Client: How does an antibody grip a surface that mixes charged side chains, a hydrophobic patch and a glycine-rich tail offering mostly backbone? My target is a bacterial ubiquitin Mut7-C domain-containing protein.

The target sequence: MRVQVRLHASLRKYLPPDALDDTVVVELKPGATVADAIAALRIPPNHAKIAVVDGKQSDLEAPLEEGQQLSLFPPLAGGC

My starting antibody Fv: VH: EVQLVESGGGLVQPGGSLRLSCAASGFTISDDYMHWVRQAPGKGLEWVASIDNLKGKTYYADSVKGRFTISADTSKNTAYLQMNSLRAEDTAVYYCARGEDSDIISYWGQGTLVTVSS VL: DIQMTQSPSSLSASVGDRVTITCRASQSSNLLVAWYQQKPGKAPKLLIYSNSIPYSGVPSRFSGSRSGTDFTLTISSLQPEDFATYYCQQSQNGLVTFGQGTKVEIK

Modelled complex:
């Protein structure tokens, strides 16, 4: 399955150099979670703490579906 | 602590130029967006320009494109807005702001007033 | 380009009231909207980012939500310090758009 992943803030350093709009398409196995997408992008688990799937905040263990849009955030200053 | 200090505002005639500076402390601008947002007296917020220092890209509102240039000097931790061909409608308080990305503008300076008047 | 139409442009409310402010996007897309509070003579402060996530130190009475192209800021019980102007903001392709603002005044 394919998921569009947008990386925010300091996570943008994990994007491919040619990524458009800070977004990368990730190929995942069916039933893969947000945490699996983080791992596929080679982001250390403690660097991505907040996930938003299709505009709604999500657990990192939540399963993903084909064509979903995932935004990932690090701990932000003053809050995390 | 994060601080942004704008300078360079003042009174200028139409057609004139000004250069605004935004000195940042408490963080390094090299990985962040820096934004300029203006507010005319009694009006709302209007985005002017942004620089994505990580990717080296600049973005401009249509109202200022071709007249204004945003830049940054990472060695001085300072962003700039060069404003040319100023018009009366450019009169506003100009805020410098730090963004973790284009969707999150977390810290704002106190603003510097630019008045464009004959 | 995506336009953000904010409503109402102003409202009067009493302390303790529930206040709701809406921004409507001109197109259906997966926008991430932020909300800002601005008091007279002061710079804006970030309240909510990514539609619903409170920024650090923001009181729990502030919440954000999305329904379709409508993005909403809610103040569950208005406090004296909440009388201010509120703005929504989005970006797409590096271009930033603010709503026109909602002034919340004492009734």
């Amino acid at each position: 399955m394919r998921v569009q992943v947008r990386l925010h803030a300091s996570l943008r350093k994990y994007l491919p150099p040619d990524a458009l709009d800070d977004t990368v398409v990730v190929e995942l196995k069916p039933g893969a979670t947000v945490a699996d997408a983080i791992a596929a992008l080679r982001i250390p688990p403690n660097h991505a703490k907040i996930a938003v799937v299709d505009g709604k905040q999500s657990d990192l263990e939540a399963p993903l579906e084909e064509g979903q849009q995932l935004s990932l955030f690090p701990p932000l200053a003053g809050g995390c | 602590e994060v601080q942004l200090v704008e300078s360079g505002g003042g009174l200028v005639q139409p057609g004139g130029s000004l250069r605004l500076s935004c000195a940042a402390s408490g963080f390094t601008i090299s990985d962040d967006y820096m934004h300029w947002v203006r507010q005319a007296p009694g009006k709302g917020l209007e985005w002017v320009a942004s620089i994505d220092n990580l990717k080296g890209k600049t973005y401009y509102a249509d109202s200022v494109k071709g007249r204004f240039t945003i830049s940054a000097d990472t060695s001085k931790n300072t962003a700039y807005l060069q404003m040319n061909s100023l018009r009366a409608e450019d009169t506003a308080v100009y805020y410098c702001a730090r963004g973790e990305d284009s969707d999150i503008i977390s810290y704002w300076g106190q603003g510097t007033l630019v008045t464009v008047s004959s | 380009d995506i336009q953000m139409t904010q409503s109402p442009s102003s409202l009067s409310a009493s302390v303790g009231d529930r206040v709701t402010i809406t921004c409507r996007a001109s197109q259906s897309s997966n926008l991430l909207v932020a909300w800002y509070q601005q008091k007279p003579g002061k710079a804006p402060k970030l309240l909510i980012y990514s539609n619903s996530i409170p920024y650090s130190g923001v009181p729990s009475r502030f919440s954000g939500s999305r329904s379709g192209t409508d993005f909403t800021l809610t103040i569950s019980s208005l406090q004296p310090e909440d009388f201010a102007t509120y703005y929504c903001q989005q970006s797409q392709n590096g271009l930033v758009t603010f709503g026109q603002g909602t002034k919340v005044e004492i009734k």

Consultant: Every structure and binding effect here is computed, a judgment from a modelled interface rather than a measurement. Numbering runs sequentially along each chain. Antibody residues are marked heavy or light, and all others are the target's. Each mutant is made from the baseline, the best design so far, and compared with it.

Client: Is heavy K55I/D101Y/I104P a poorer binder than the starting design?

Consultant: Yes, far poorer by prediction. Heavy Lys55 pairs with Asp22, heavy Asp101 hydrogen-bonds to His8 and the Ala9 backbone, and heavy Ile104 rests on Phe73. With all three replaced, no reliable pose emerges, and the blame cannot be divided.

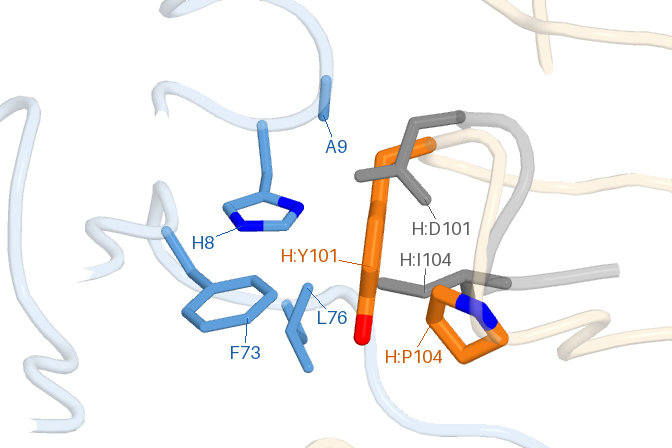
Heavy D101Y/I104P near His8, Ala9 and Phe73, with old side chains gray, new ones orange and target residues blue. Each close-up shows one of several predicted models, with close polar atoms joined by dashes; only those that persist from model to model count as bonds in the text.

Client: Is light S56H expected to increase affinity?

Consultant: No, little change is expected. In CDR-L2, serine lies against Gly78 of the tail, while histidine only grazes Leu76 and Ala77. The Ala9 backbone also swaps its hydrogen-bond partner from heavy Asp101 to heavy Glu100. The baseline stays.

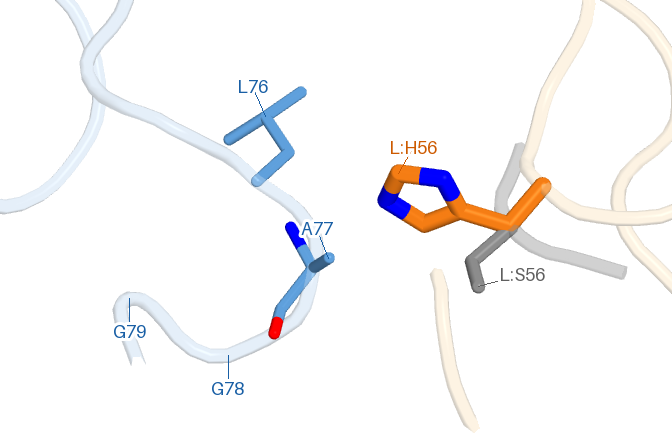
Light S56H beside Leu76, Ala77, Gly78 and Gly79.

Client: Does light Y49V improve binding?

Consultant: No, predicted binding is on a par. This framework tyrosine covers Phe73 and Leu76, which valine cannot reach. New contacts may compensate: light Ser56 meets Ala77, and light Arg66 bonds to the Asp54 backbone. We keep tyrosine.

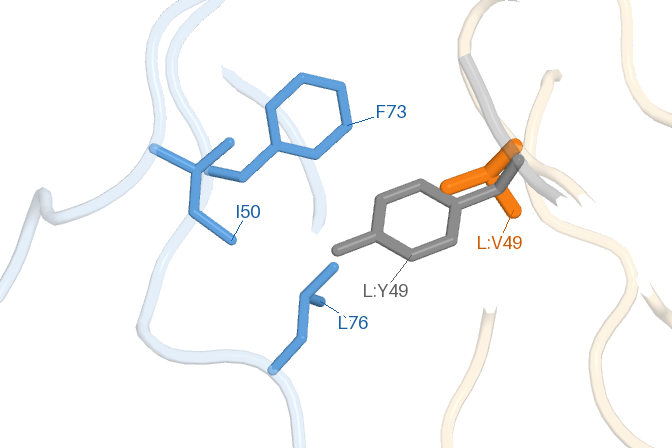
Light Y49V facing Ile50, Phe73 and Leu76.

Client: Characterise the outcome of light N30H/Y49W/Y55L.

Consultant: Improved predicted binding, making this the new baseline. Light His30 preserves the hydrogen bond to Gln69. The larger ring of light Trp49 reaches Ile50 as well as Phe73 and Leu76, while light Leu55 trades tyrosine's bond to the Ala77 backbone for contact with Gly78. Fuller coverage of the hydrophobic patch plausibly helps, but the changes share the credit.

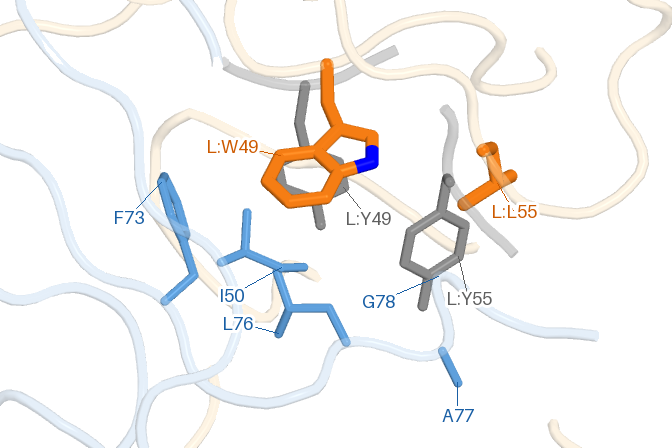
Light Y49W/Y55L with Ile50, Phe73, Leu76, Ala77 and Gly78.

Client: Is heavy Y107E a poorer binder than that baseline?

Consultant: No, it is predicted to be better, and we carry it forward. The CDR-H3 tyrosine lies against Gly79 and Cys80, whereas glutamate just brushes Gly78. The gain appears indirect: heavy Glu100 now hydrogen-bonds to the backbone of Ala77 and Gly78. Removing the ring may let the tail settle there.

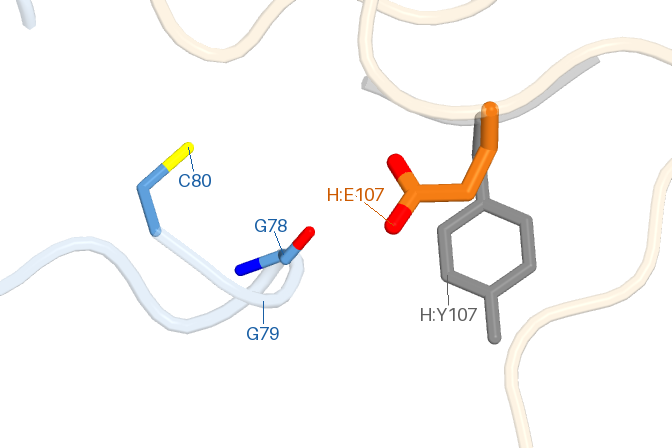
Heavy Y107E beside Gly78, Gly79 and Cys80.

Client: Should heavy D31S/I104F with light S52L/S56T raise affinity?

Consultant: No, a large decrease is expected. Heavy Ser31 gains a backbone bond to Arg12 and heavy Phe104 still meets Phe73, but light Leu52 adds little and light Thr56 lacks serine's backbone bond to Gly79. The pose shifts, heavy Glu100 loses its bond to Ala77, and heavy Asp52 approaches the like-charged Asp22.

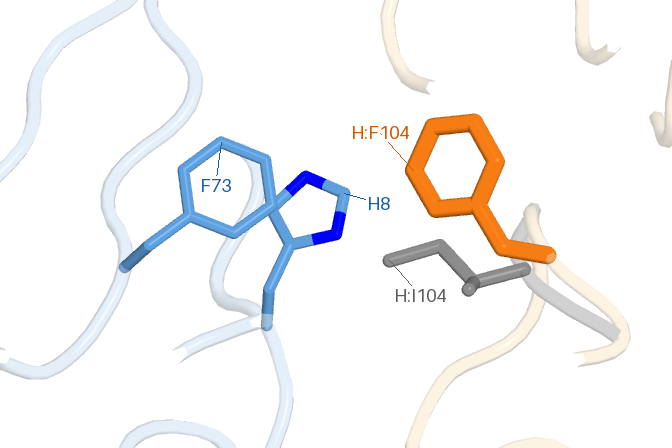
Heavy I104F near His8 and Phe73, with the old binder laid onto the new pose.

Client: Does heavy D52N bind better than the baseline?

Consultant: No, predicted binding declines sharply, with no dependable pose. This CDR-H2 aspartate forms a salt bridge with Arg12 on the target's helix. Asparagine is nearly the same shape but neutral, so the charge is probably what matters.

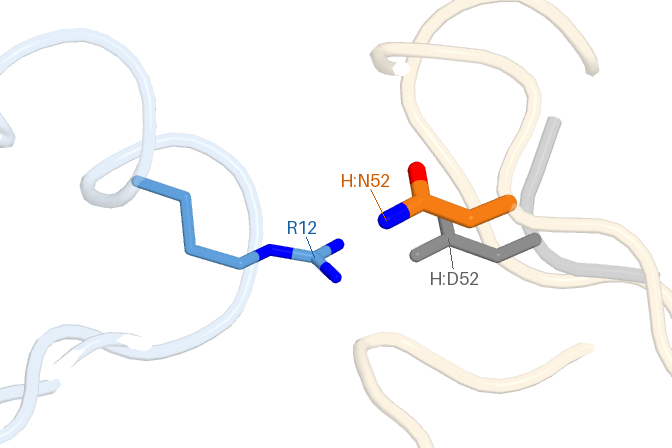
Heavy D52N next to Arg12.

Client: How would you describe heavy Y33S/S102P with light S56H/N93R?

Consultant: Improved binding is predicted, and it becomes the baseline. Heavy Ser33 gives up tyrosine's hold on Arg12, but heavy Pro102 now leans on that arginine, abandoning serine's bond to Arg6. Light Arg93 in CDR-L3 turns a glancing contact with Asp21 into a salt bridge. Light His56 keeps the backbone bond to Gly79 and nestles against it, although this change was neutral alone earlier. No single change can claim the gain.

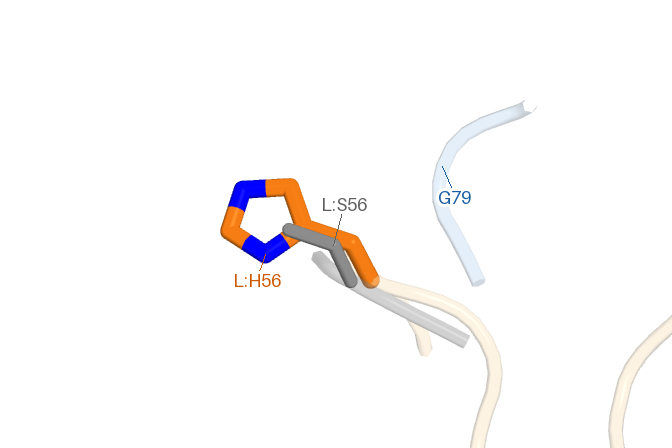
Light S56H beside Gly79.

Client: Is heavy P102A with light H30N/W49Y/R93N a poorer binder?

Consultant: Yes, much poorer in the prediction, and its placement is uncertain. It removes the proline on Arg12, the histidine on Gln69, the tryptophan on the hydrophobic patch and the arginine paired with Asp21. Any of these losses could contribute.

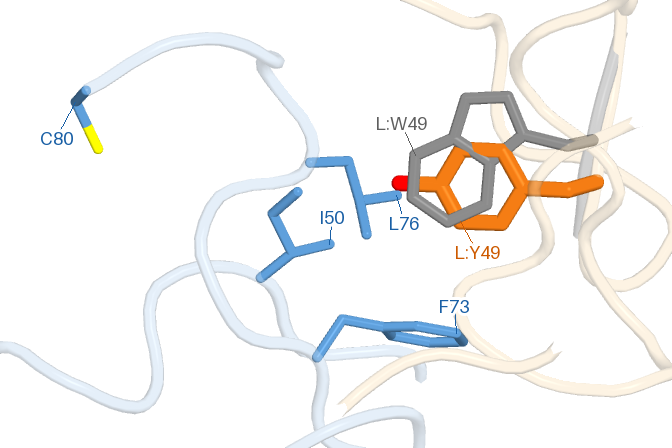
Light W49Y facing Ile50, Phe73, Leu76 and Cys80.

Client: Is an affinity gain expected from light W49V?

Consultant: No, a decrease is expected. Tryptophan now spans Ile50, Phe73, Leu76 and Cys80, and valine holds none of them. Heavy Glu100 also loses Gly78, and light Leu55 loses Gly79. Valine matched tyrosine earlier, so the benefit seems to lie in tryptophan's extra reach in this baseline, rather than in any aromatic ring.

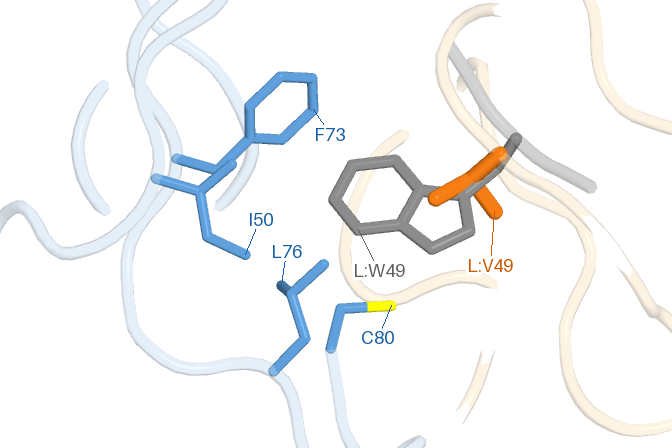
Light W49V facing Ile50, Phe73, Leu76 and Cys80.

Client: Does binding improve with heavy P102G?

Consultant: No, it falls steeply in the prediction, which finds no convincing pose. Proline touches Arg12 and restrains CDR-H3, and glycine does neither. Serine served in earlier baselines, so I infer a cost from added flexibility, or from losing this contact once heavy Tyr33 is gone.

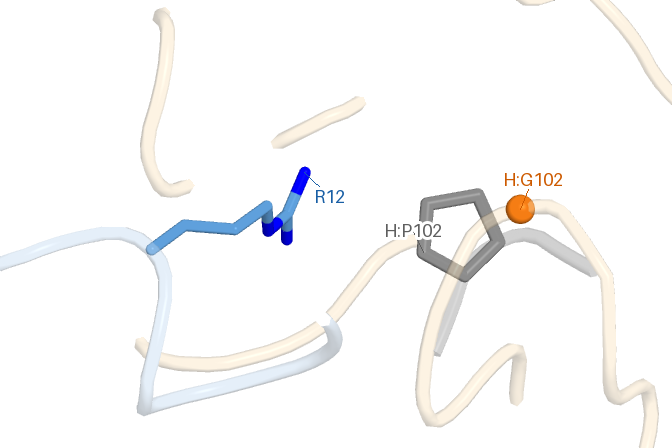
Heavy P102G next to Arg12.

Client: What is the outcome for heavy D103I with light H30N/H56S?

Consultant: Greatly impaired predicted binding. Heavy Ile103 exchanges a salt bridge with Arg6 for contact with Phe73. Light Asn30 still meets Gln69, but light Ser56 loses the Gly79 bond. The salt bridge from heavy Asp31 to Lys13 also goes. I suspect the lost charge pairing, though it is not isolated.

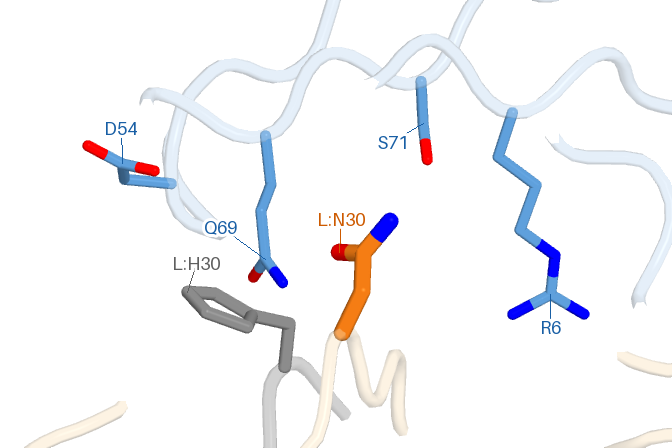
Light H30N with Arg6, Asp54, Gln69 and Ser71.

Client: Does heavy D31E bind more poorly?

Consultant: No, it is modelled as equivalent. Both acids form the salt bridge from CDR-H1 to Lys13, whose flexible side chain can probably accommodate the extra length. Aspartate stays.

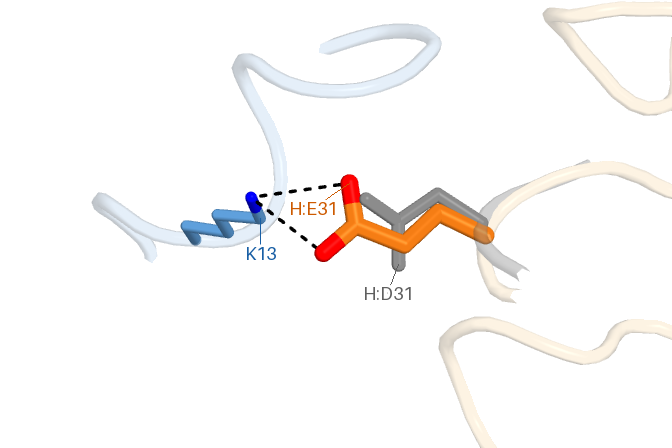
Heavy D31E beside Lys13.

Client: Would heavy E107Y with light H30N/W49Y/L55Y increase affinity?

Consultant: No, a large drop is expected from restoring these starting residues. Heavy Tyr107 and light Tyr55 both bond to the Ala77 backbone, and light Asn30 to Gln69. But light Tyr49 misses Ile50 and Cys80, and the bonds from heavy Glu100 to Gly78 and light His56 to Gly79 vanish. The new bonds apparently cannot replace that fit around the tail.

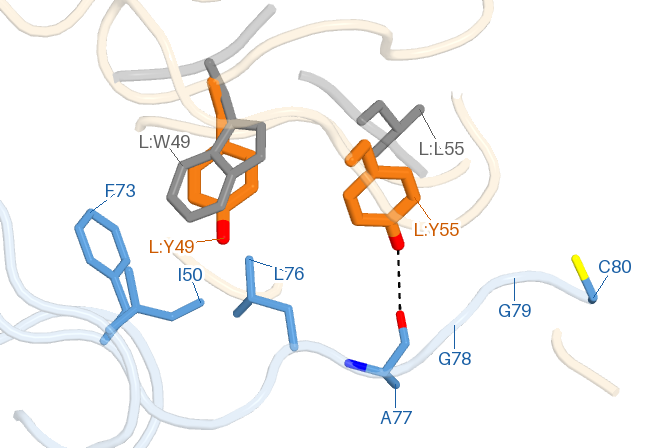
Light W49Y/L55Y with Ile50, Phe73 and the stretch from Leu76 to Cys80.

Client: Against the baseline, is binding improved by heavy D101I with light W49I/N51S?

Consultant: No, predicted binding declines greatly, leaving no trustworthy pose. Isoleucine cannot reproduce heavy Asp101's bonds to His8 and Ala9. The mutant also discards the ring of light Trp49 and shortens light Asn51, which bonds to the Gly55 backbone. These effects cannot be separated.

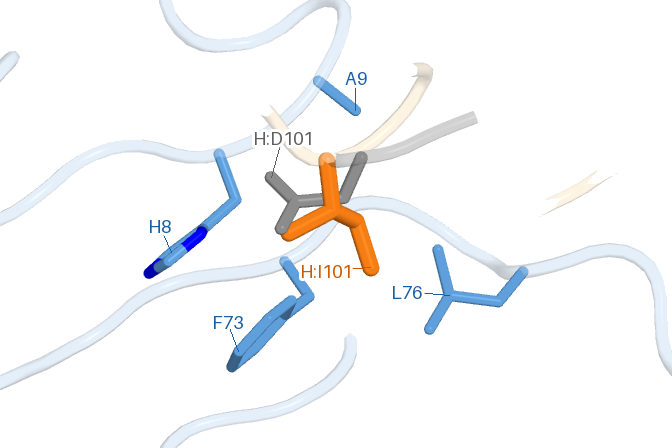
Heavy D101I near His8, Ala9, Phe73 and Leu76.

Client: Characterise light S50P/N51W/S52G/R93M.

Consultant: Severely impaired binding is predicted. Light Pro50 meets Phe73, light Trp51 covers Val52 and Gly55 instead of hydrogen-bonding, and light Gly52 loses a faint touch on Gln57. Light Met93 contacts Arg6 and Asp21 but cannot form a salt bridge. The pose moves, and heavy Glu100 slips off Leu76 and Ala77. Added nonpolar contact seems a poor substitute for polar pairing here.

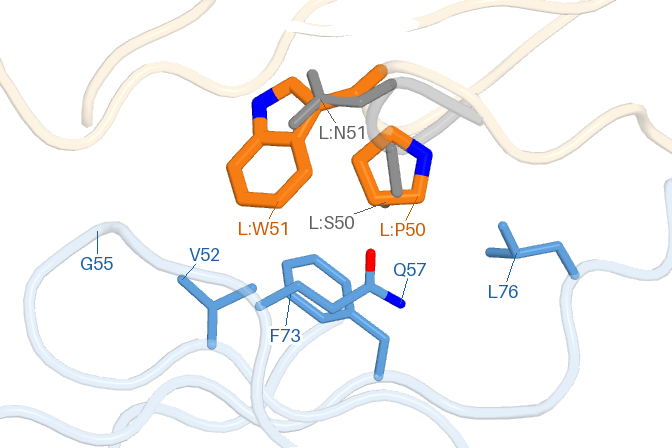
Light S50P/N51W near Val52, Gly55 and Phe73, with the old binder laid onto the new pose.

Client: Is heavy D52E/D103E with light R93N a weaker binder?

Consultant: Yes, far weaker as modelled. Heavy Glu52 keeps Arg12 but comes close to the like-charged Asp22. Heavy Glu103 loses Arg6 and only skims His8, while light Asn93 forfeits the Asp21 salt bridge. Acid length may matter at these heavy positions, though the light change confounds that reading.

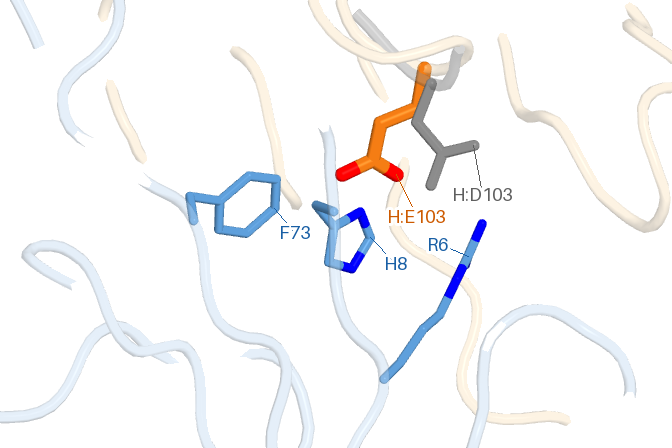
Heavy D103E near Arg6, His8 and Phe73.

Client: Is higher affinity expected for heavy L54P/D103A/S106R?

Consultant: No, much lower affinity is expected. Heavy Pro54 loses leucine's contact with Arg12 and Lys13, and heavy Ala103 touches Phe73 instead of pairing with Arg6. Heavy Arg106 merely grazes the tail, which serine did not reach, and heavy Glu100 lets go of Ala77.

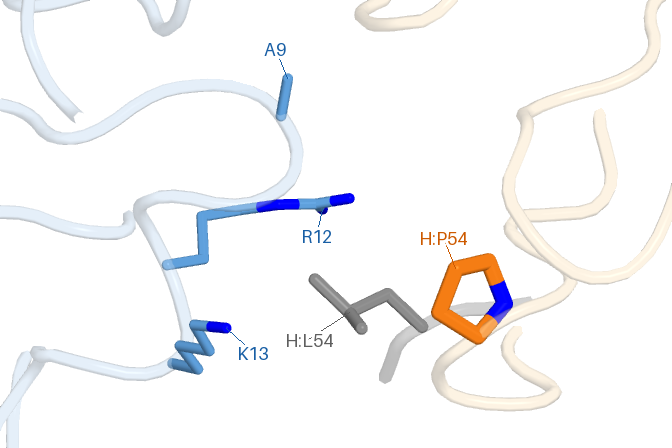
Heavy L54P near Ala9, Arg12 and Lys13.

Client: Which design is best overall?

Consultant: The one carrying heavy Y33S/S102P/Y107E and light N30H/Y49W/Y55L/S56H/N93R. It has a confidently modelled interface and is predicted to bind far better than the start.

Its sequence: VH: EVQLVESGGGLVQPGGSLRLSCAASGFTISDDSMHWVRQAPGKGLEWVASIDNLKGKTYYADSVKGRFTISADTSKNTAYLQMNSLRAEDTAVYYCARGEDPDIISEWGQGTLVTVSS VL: DIQMTQSPSSLSASVGDRVTITCRASQSSHLLVAWYQQKPGKAPKLLIWSNSIPLHGVPSRFSGSRSGTDFTLTISSLQPEDFATYYCQQSQRGLVTFGQGTKVEIK

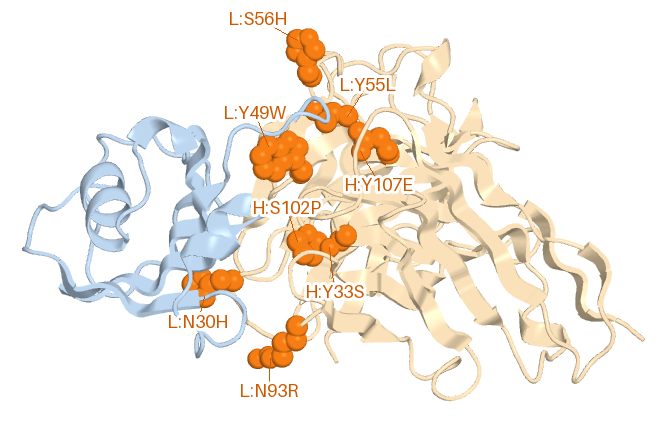
The final complex, with the target pale blue, the binder pale orange and side chains that differ from the start as orange spheres.

Client: So what does this target want from a binder?

Consultant: The predictions favor matched charges around a well-covered hydrophobic patch. Single changes support an acid at heavy 52 for Arg12, proline over glycine at heavy 102, and tryptophan over valine at light 49 for Ile50, Phe73 and Leu76. They also favor glutamate over tyrosine at heavy 107, apparently letting heavy Glu100 bond to the tail backbone. Either acid at heavy 31 suits Lys13.

Combined changes suggest, less firmly, keeping heavy Asp101 for His8 and Ala9, heavy Asp103 for Arg6, heavy Lys55 for Asp22, light Arg93 for Asp21 and light Asn51 for Gly55. Heavy Leu54 and Ile104 supply nonpolar contact, and light Leu55 and His56 line the tail. The predictions argue against neutralising the Arg12 partner, loosening CDR-H3, bringing acids near Asp22, or trading salt bridges and hydrogen bonds for hydrophobic contact.